Target, acetyltransferase NSI from Gammaproteobacteria: MKPTNYVIIDVAPTAKEFIALRCEVDWDRIDLDVAHRSLDNSLFQVSVRDNKKLIGMARVVGDGFMYFYIQDVVVTPEYQGQGIGRMLMNRVERYLSKACQVGSTVGLLAAQGKEAFYRSYGYIERDGTHLGKGMCRFVREQP

Starting design, a 73-residue minibinder: MSNEEMKEKAKEALRGDPELARGVSVLFELMTEAEEEGDVENAAFFRKDIRRELEKAYDAGNEAVLPVVEALQ

This is the structural model for those sequences.
């Protein structure tokens, strides 16, 4: 692993750090209270820091038995391209290897252009030929 | 037990897992910084994260972390 001065640990960032990191990658803003509650309801979280600075995270949400969903796999733009995403996903996969049972489903929606990254961990794209395509909706303010 | 004493005891107890030891040390530094800035909420947040990580190590058989876990309660 290079550089070797990054610190990875299986804990959440603070809600303020989480919001700031999302902002750096142009994700939608969320209220601080919602961030607190959302992070507090995760099954597993991992963060990577350059010294004290949060530079990457990932988390798993779900019921902890049948359904697991990988979310918020994100690396600060200036730190991308250094294998940090793989550091994060290796921790997620380690957690899943212990938590999942035969019959568990692990899902995610890959960011555009990251499909090959997740395929390397064995995730399949649901292209509609055998299983239906993935579906999502973004809840927005009412008009 | 001071945050520095807890940090050093945790580092020693976790010497068999250098990656975790480094992570926990950084969390102690963040907790101490939050306390010094009067950020009570973040200090409590980091304290809980440290306690949770050390409890996991204890449950996995690392009894040497116990004094630090108890000090964090």
């Amino acid at each position: 692993m290079k550089p070797t001065n990054y610190v990875i640990i299986d804990v959440a960032p603070t809600a303020k750090e989480f919001i700031a990191l999302r902002c750096e990658v142009d994700w939608d803003r969320i209220d601080l209270d919602v961030a607190h509650r959302s992070l507090d309801n995760s099954l597993f979280q991992v963060s990577v820091r350059d010294n004290k600075k949060l530079i990457g995270m990932a988390r798993v949400v779900g019921d902890g038995f049948m359904y697991f969903y990988i979310q918020d796999v994100v690396v600060t733009p200036e730190y991308q391209g250094q294998g940090i995403g793989r550091m994060l996903m290796n921790r997620v996969e380690r957690y899943l290897s212990k938590a999942c049972q035969v019959g568990s489903t692990v899902g995610l929606l890959a960011a555009q252009g990251k499909e090959a990254f997740y395929r390397s961990y064995g995730y399949i794209e649901r292209d509609g030929t055998h299983l239906g395509k993935g579906m999502c909706r973004f809840v927005r303010e009412q008009p | 037990m001071s945050n520095e004493e807890m940090k050093e005891k945790a580092k020693e107890a976790l010497r068999g897992d250098p990656e975790l030891a480094r992570g926990v040390s950084v969390l102690f530094e963040l907790m101490t910084e939050a306390e010094e800035e009067g950020d009570v909420e973040n200090a409590a947040f980091f304290r809980k994260d440290i306690r949770r990580e050390l409890e996991k190590a204890y449950d996995a058989g690392n009894e040497a972390v116990l004094p630090v876990v108890e000090a964090l309660q």

The site runs along the target's Val7–Ile9 strand and Asp10–Thr14 loop, and also includes Glu17, Arg49, Asn51, Lys52 and Arg91. Binder helix 2 covers the strand and forms salt bridges with target Lys52 and Arg91, while helix 3 lies along the loop. All structures and outcomes here are computed, and none has been measured in a laboratory.

## Variant 1

L27E+L30M is predicted to weaken binding greatly. In the starting design, binder Leu27 rests on target Ile9 and Val11, and binder Leu30 on target Arg49 and Lys52. The variant has no reliable pose. Placing a carboxylate against hydrophobic side chains is a likely cost, although the two swaps cannot be separated.

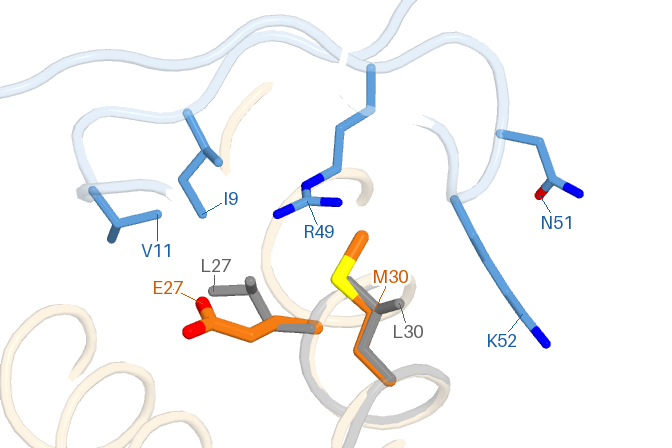
L27E+L30M overlaid on the parent's pose near target Ile9, Val11, Arg49 and Lys52, with old side chains gray, new ones orange and target residues blue. Only one of the repeated predictions is pictured each time, with dashes for its possible hydrogen bonds; the text follows the consensus of the predictions, so the two can differ.

## Variant 2

R22Q+L30E gives a large predicted loss, again without a dependable pose. Binder Arg22 only grazes target Thr4, Asn5 and Val7 in the parent sequence. Glutamate at 30 might seem suited to target Arg49 and Lys52, but their long hydrocarbon stems may prefer leucine's nonpolar surface.

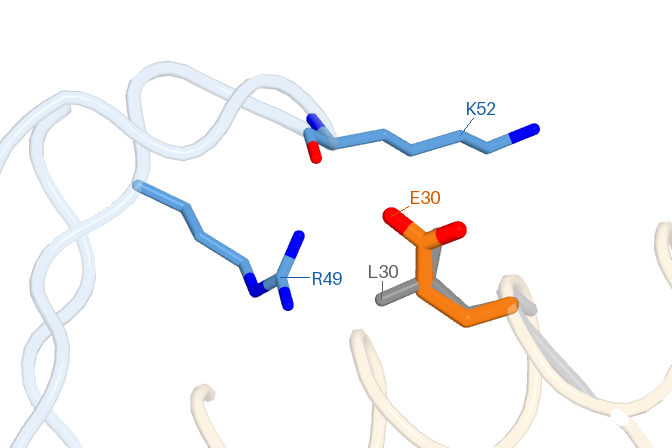
L30E overlaid on the parent's pose beside target Arg49 and Lys52.

## Variant 3

D49P leaves predicted affinity about the same. Proline in binder helix 3 touches target Val11, as aspartate did. Binder Arg52 gains a hydrogen bond to the backbone of target Asp10, while binder Glu53 leaves target Ile9 and Val11, so the changes may offset each other. The starting design remains the parent.

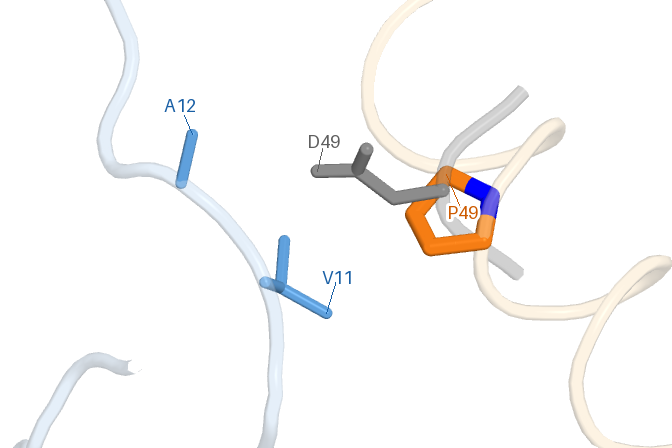
D49P beside target Val11 and Ala12.

## Variant 4

With F45Y+F46W, the modelled interface improves. Binder Phe45 lay on target Ala12, Pro13 and Thr14, whereas the tyrosine meets target His36. At binder position 46, tryptophan keeps the contact with target Thr14 and adds Pro13. Larger rings with polar groups plausibly suit this partly polar surface, though neither swap can be credited alone. Both enter the parent sequence.

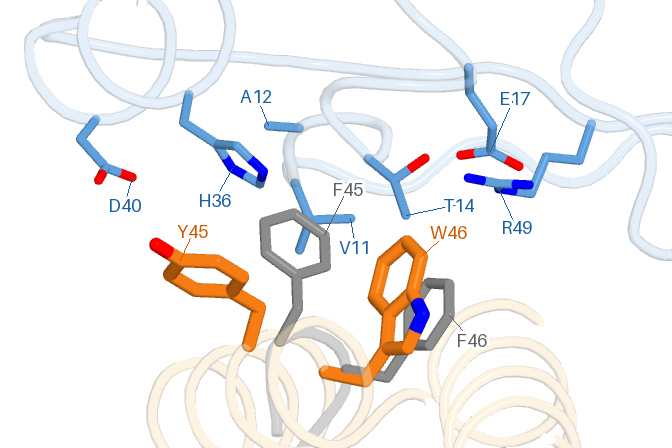
F45Y+F46W with target Val11, Ala12, Thr14 and His36.

## Variant 5

D49N is predicted to strengthen binding and is carried forward. The neutral amide still sits on target Val11. Binder Tyr45 now hydrogen-bonds to the backbone of target Ala12 and rests on Thr14, and binder Glu29 reaches target Lys52. Binder Leu27 and Asn42 lose target Val11 and Thr14, respectively. Removing a charge beside valine may help, but proline also did that without benefit, so asparagine's shape or the new aromatic neighbours may matter too.

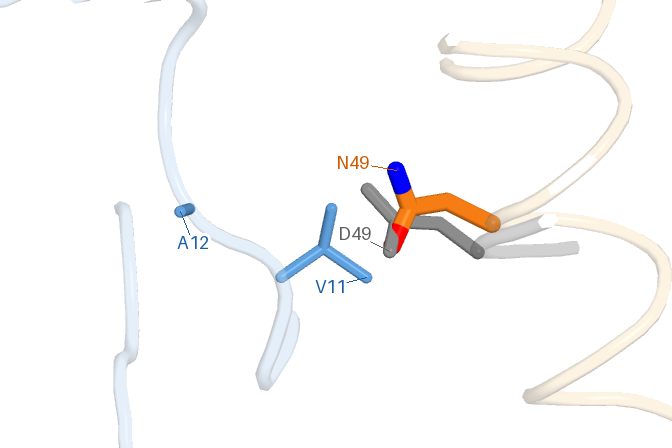
D49N next to target Val11 and Ala12.

## Variant 6

Predicted affinity decreases sharply with L27Y. Binder Leu27 lies against target Ile9 in the parent, and with tyrosine no pose can be assigned with confidence. This single swap suggests that the space beside the target strand suits a branched aliphatic side chain better than a long, rigid ring with a hydroxyl.

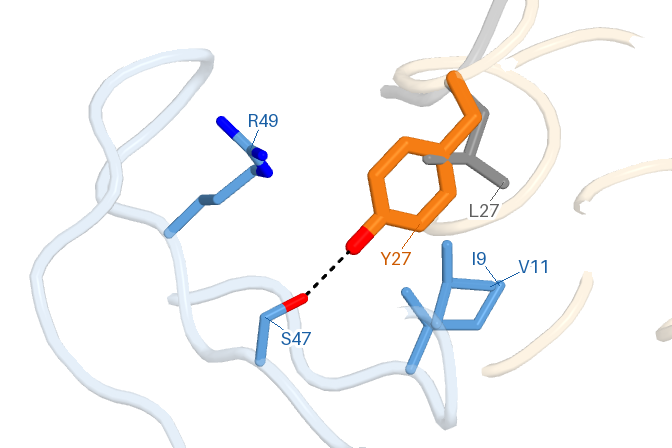
L27Y among target Ile9, Val11, Ser47 and Arg49.

## Variant 7

L30F+Y45W brings a large predicted loss. Binder Phe30 touches target Arg49 and Lys52, just as leucine does. Binder Trp45 rests on target Ala12 but loses tyrosine's hydrogen bond to that residue's backbone and its contact with target Thr14. The lost bond is a plausible cause, though a poorer fit at 30 may contribute.

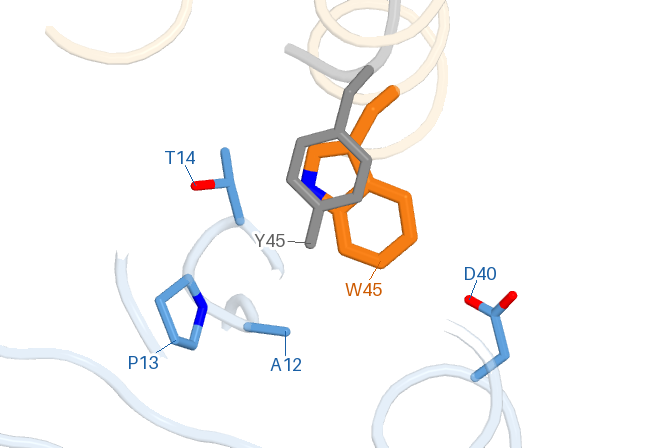
Y45W near target Ala12, Pro13, Thr14 and Asp40.

## Variant 8

The modelled interface deteriorates markedly with L30M+W46S. Methionine keeps the contacts with target Arg49 and Lys52, but serine makes no lasting contact where binder Trp46 covered target Thr14. Binder Glu29 also leaves target Lys52. A new hydrogen bond from binder Glu41 to target His36 apparently cannot make up for these changes, of which the missing ring is the most conspicuous.

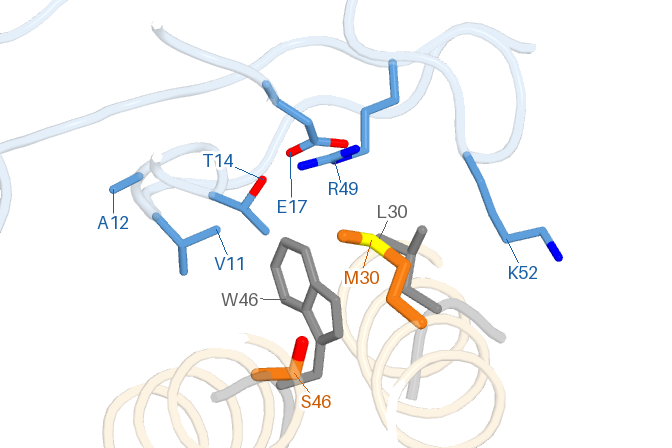
L30M+W46S with target Thr14, Glu17, Arg49 and Lys52.

## Variant 9

V24I+W46L is predicted to weaken binding. Binder Ile24 presses more closely on target Ile9 than valine did, and binder Leu46 still reaches target Thr14. Binder Leu20 and Leu27 gain contacts with target Ile9 and Val11, respectively, and binder Asp39 pairs with target Lys16. However, binder Tyr45 loses its backbone hydrogen bond and binder Glu29 leaves target Lys52. Tryptophan may help to hold the neighbouring tyrosine in place.

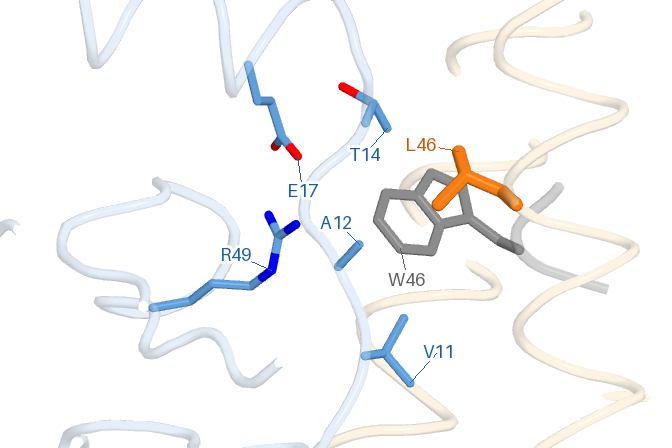
W46L near target Ala12, Thr14, Glu17 and Arg49.

## Variant 10

For E19F+E33Y, predicted affinity decreases steeply. In the parent, binder Glu19 lies on target Ile8 and forms a salt bridge with Arg91, while binder Glu33 pairs with target Lys52. Neither ring finds a stable contact, although binder Leu27 regains target Val11. Losing the charge pairs at both ends of helix 2 probably accounts for the drop.

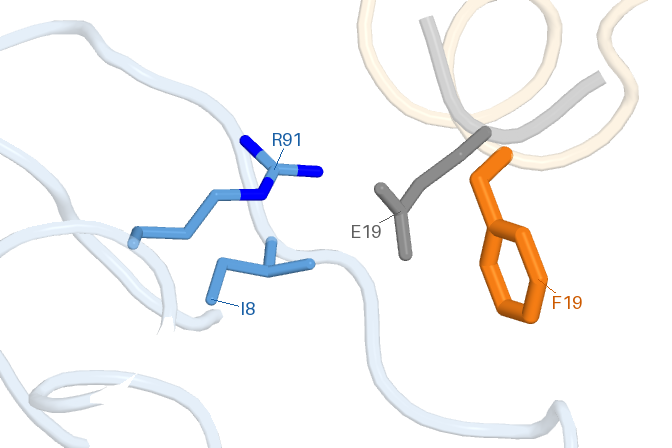
E19F beside target Ile8 and Arg91.

## Variant 11

L20S+R22K results in a predicted loss. Serine gives up binder Leu20's light contact with target Ile9, while lysine sits more closely on target Val7 than arginine did, and binder Leu27 reaches target Val11. These contacts do not readily explain the result. Serine's lower helix propensity is one possibility.

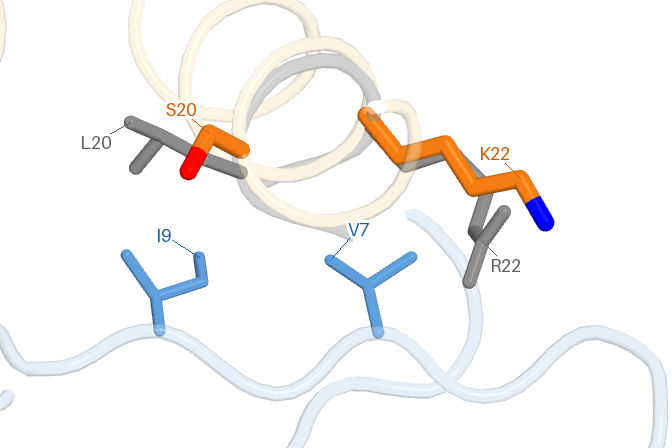
L20S+R22K near target Val7 and Ile9.

## Variant 12

E29D+N42T produces a predicted gain, and both swaps join the parent sequence. Binder Asp29 stays against target Lys52, keeping a negative charge there on a shorter side chain. Binder Thr42, like asparagine, only skims target Thr14. Binder Leu27 recovers its contact with target Val11, but it also does so in some weaker variants, so the contacts leave the gain largely unexplained.

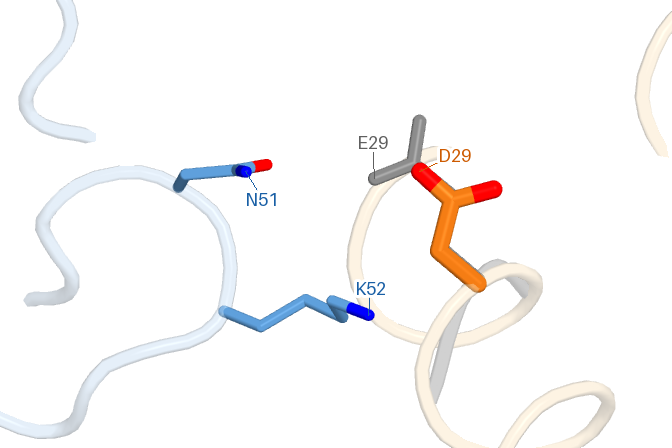
E29D beside target Asn51 and Lys52.

## Variant 13

L20F+E53L has no clear effect on predicted affinity. Binder Phe20 lies more firmly on target Ile9, and Leu53 also settles there, whereas Glu53 touched target Val11. Binder Trp46 picks up target Val11, and binder Arg52 hydrogen-bonds to the backbone of target Asp10. More hydrophobic cover on Ile9 seems to offer little, and the parent is retained.

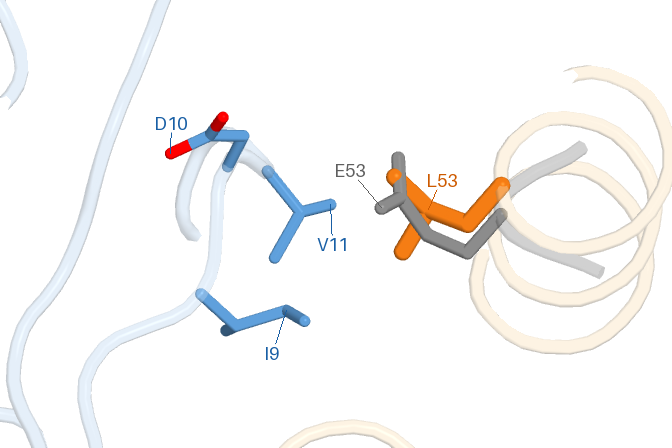
E53L next to target Ile9, Asp10 and Val11.

## Variant 14

With G23T, the modelled interface deteriorates. Binder Gly23 lies just within reach of target Val7 and Ile9. Threonine contacts Ile9, but binder Glu19, Val26 and Leu27 lose their hold on target Ile8, Val7 and Ile9, respectively. Glu19 gains a salt bridge with target Arg94 while approaching the like-charged Asp10. The added side chain appears to wedge helix 2 away from the strand.

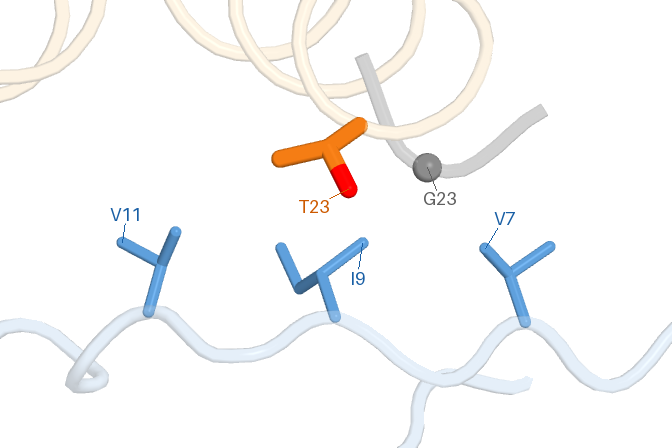
G23T facing target Val7, Ile9 and Val11.

## Variant 15

E19W+E33Y lowers predicted affinity. Both rings find partners: binder Trp19 rests on target Ile8 and Met87, and binder Tyr33 on target Lys52. The salt bridges to target Arg91 and Lys52 disappear, as does binder Leu27's contact with target Val11. The loss is milder than for E19F+E33Y in an earlier parent, perhaps because aromatic packing partly replaces the charge pairs.

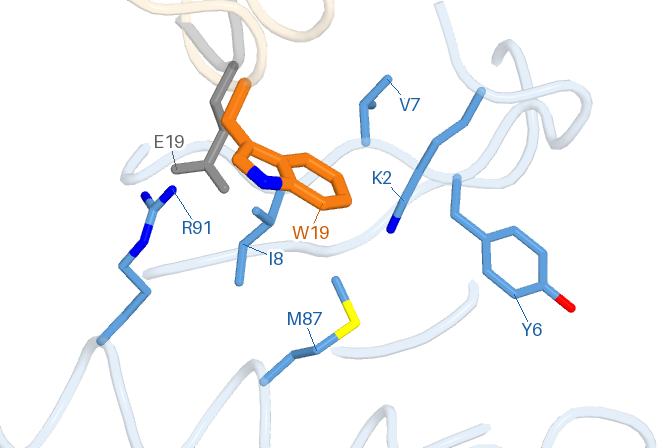
E19W among target Val7, Ile8, Met87 and Arg91.

## Variant 16

V69I leaves the modelled interface essentially unchanged. The position lies in binder helix 4, where neither valine nor isoleucine makes lasting contact with the target. A conservative swap away from the site would be expected to matter little, and it is not carried forward.

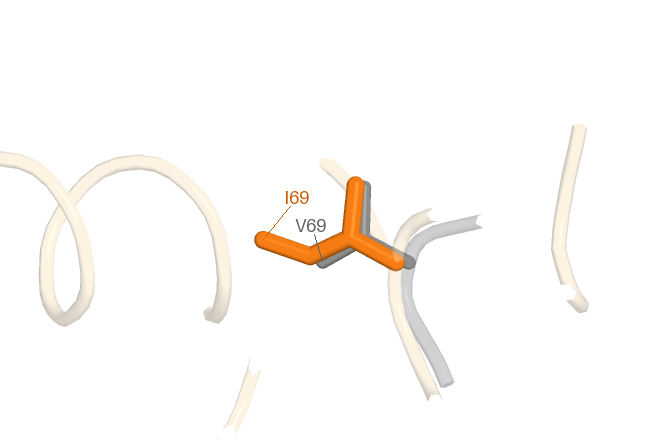
V69I, with no target residue near enough to be drawn.

## Variant 17

G23N+K56Q is predicted to weaken binding substantially. Binder Asn23 touches target Val7 and Ile9 and hydrogen-bonds to the backbone of Ile8, and binder Tyr45 gains target Val11. Yet binder Glu19, Val26 and Leu27 lose target Ile8, Val7 and Val11, respectively. As with threonine, a side chain at 23 seems to displace its neighbours. Glutamine also removes binder Lys56's faint contact with target Asp10, which may add to the loss.

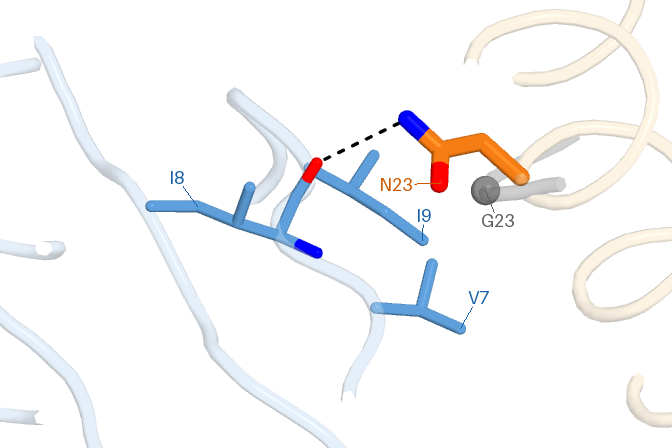
G23N against target Val7, Ile8 and Ile9.

## Variant 18

A large predicted loss follows L27R+E33M, and the variant has no trustworthy pose. Arginine puts a charge where binder Leu27 covers target Ile9 and Val11, and methionine cannot reproduce binder Glu33's salt bridge with target Lys52. Either could be costly, although the pose is also lost with the other replacements for Leu27.

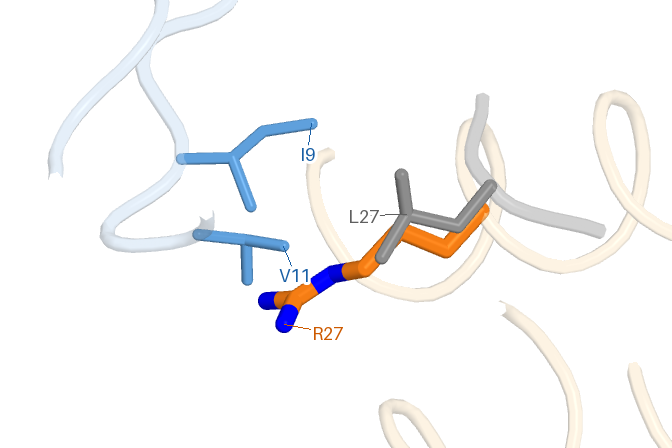
L27R near target Ile9 and Val11.

## Variant 19

Under L30R+W46F, the modelled interface deteriorates severely. Binder Arg30 forms a salt bridge with target Glu17 and still touches Lys52, but brings its positive charge close to target Arg49. Binder Phe46 keeps target Thr14 while losing tryptophan's contact with Arg49. Repulsion and reduced packing around this one target residue may both contribute.

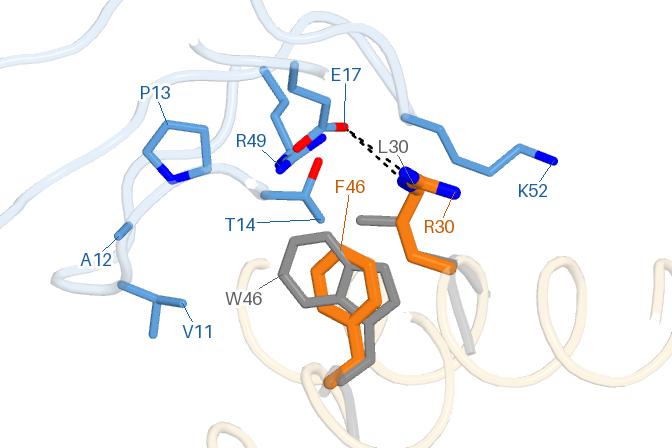
L30R+W46F with target Thr14, Glu17, Arg49 and Lys52.

## The final design and the target's preferences

The best design overall is variant 12, which carries E29D+N42T+F45Y+F46W+D49N. Its interface is modelled with confidence, and it is predicted to bind much more strongly than the starting design.

Final sequence: MSNEEMKEKAKEALRGDPELARGVSVLFDLMTEAEEEGDVETAAYWRKNIRRELEKAYDAGNEAVLPVVEALQ

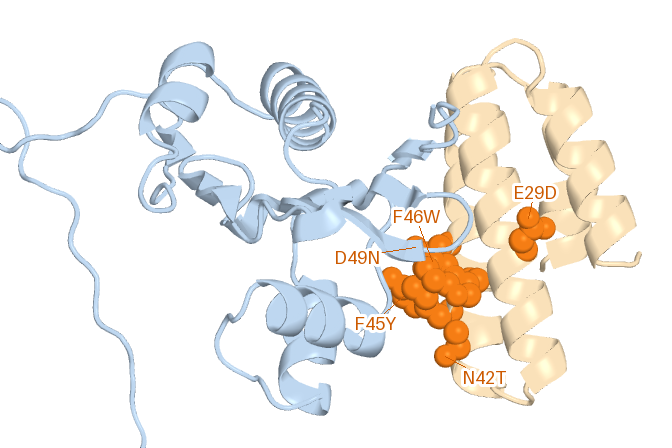
The final complex, with the target pale blue, the binder pale orange and side chains that differ from the start as orange spheres.

Along the target's strand, the predictions favor a close, nonpolar fit from helix 2: binder Val26 on target Val7, binder Leu27 on target Ile9 and Val11, and glycine at 23 to leave room. They also favor binder Leu30 against target Arg49 and Lys52, although its replacements all came with a second swap. Acidic residues suit the two ends, with binder Glu19 paired with target Arg91, and binder Asp29 and Glu33 at target Lys52.

Along the target's loop, the predictions favor binder Tyr45, which hydrogen-bonds to the backbone of target Ala12 and Pro13, and binder Trp46, which spans target Thr14 and Arg49. A neutral asparagine at binder position 49 suits target Val11.

The changes they disfavor are charge or an aromatic ring at binder position 27, added bulk at 23, replacing Leu30, shrinking Trp46, and trading both salt bridges for rings. A new contact appears to be worth little when it displaces the existing ones.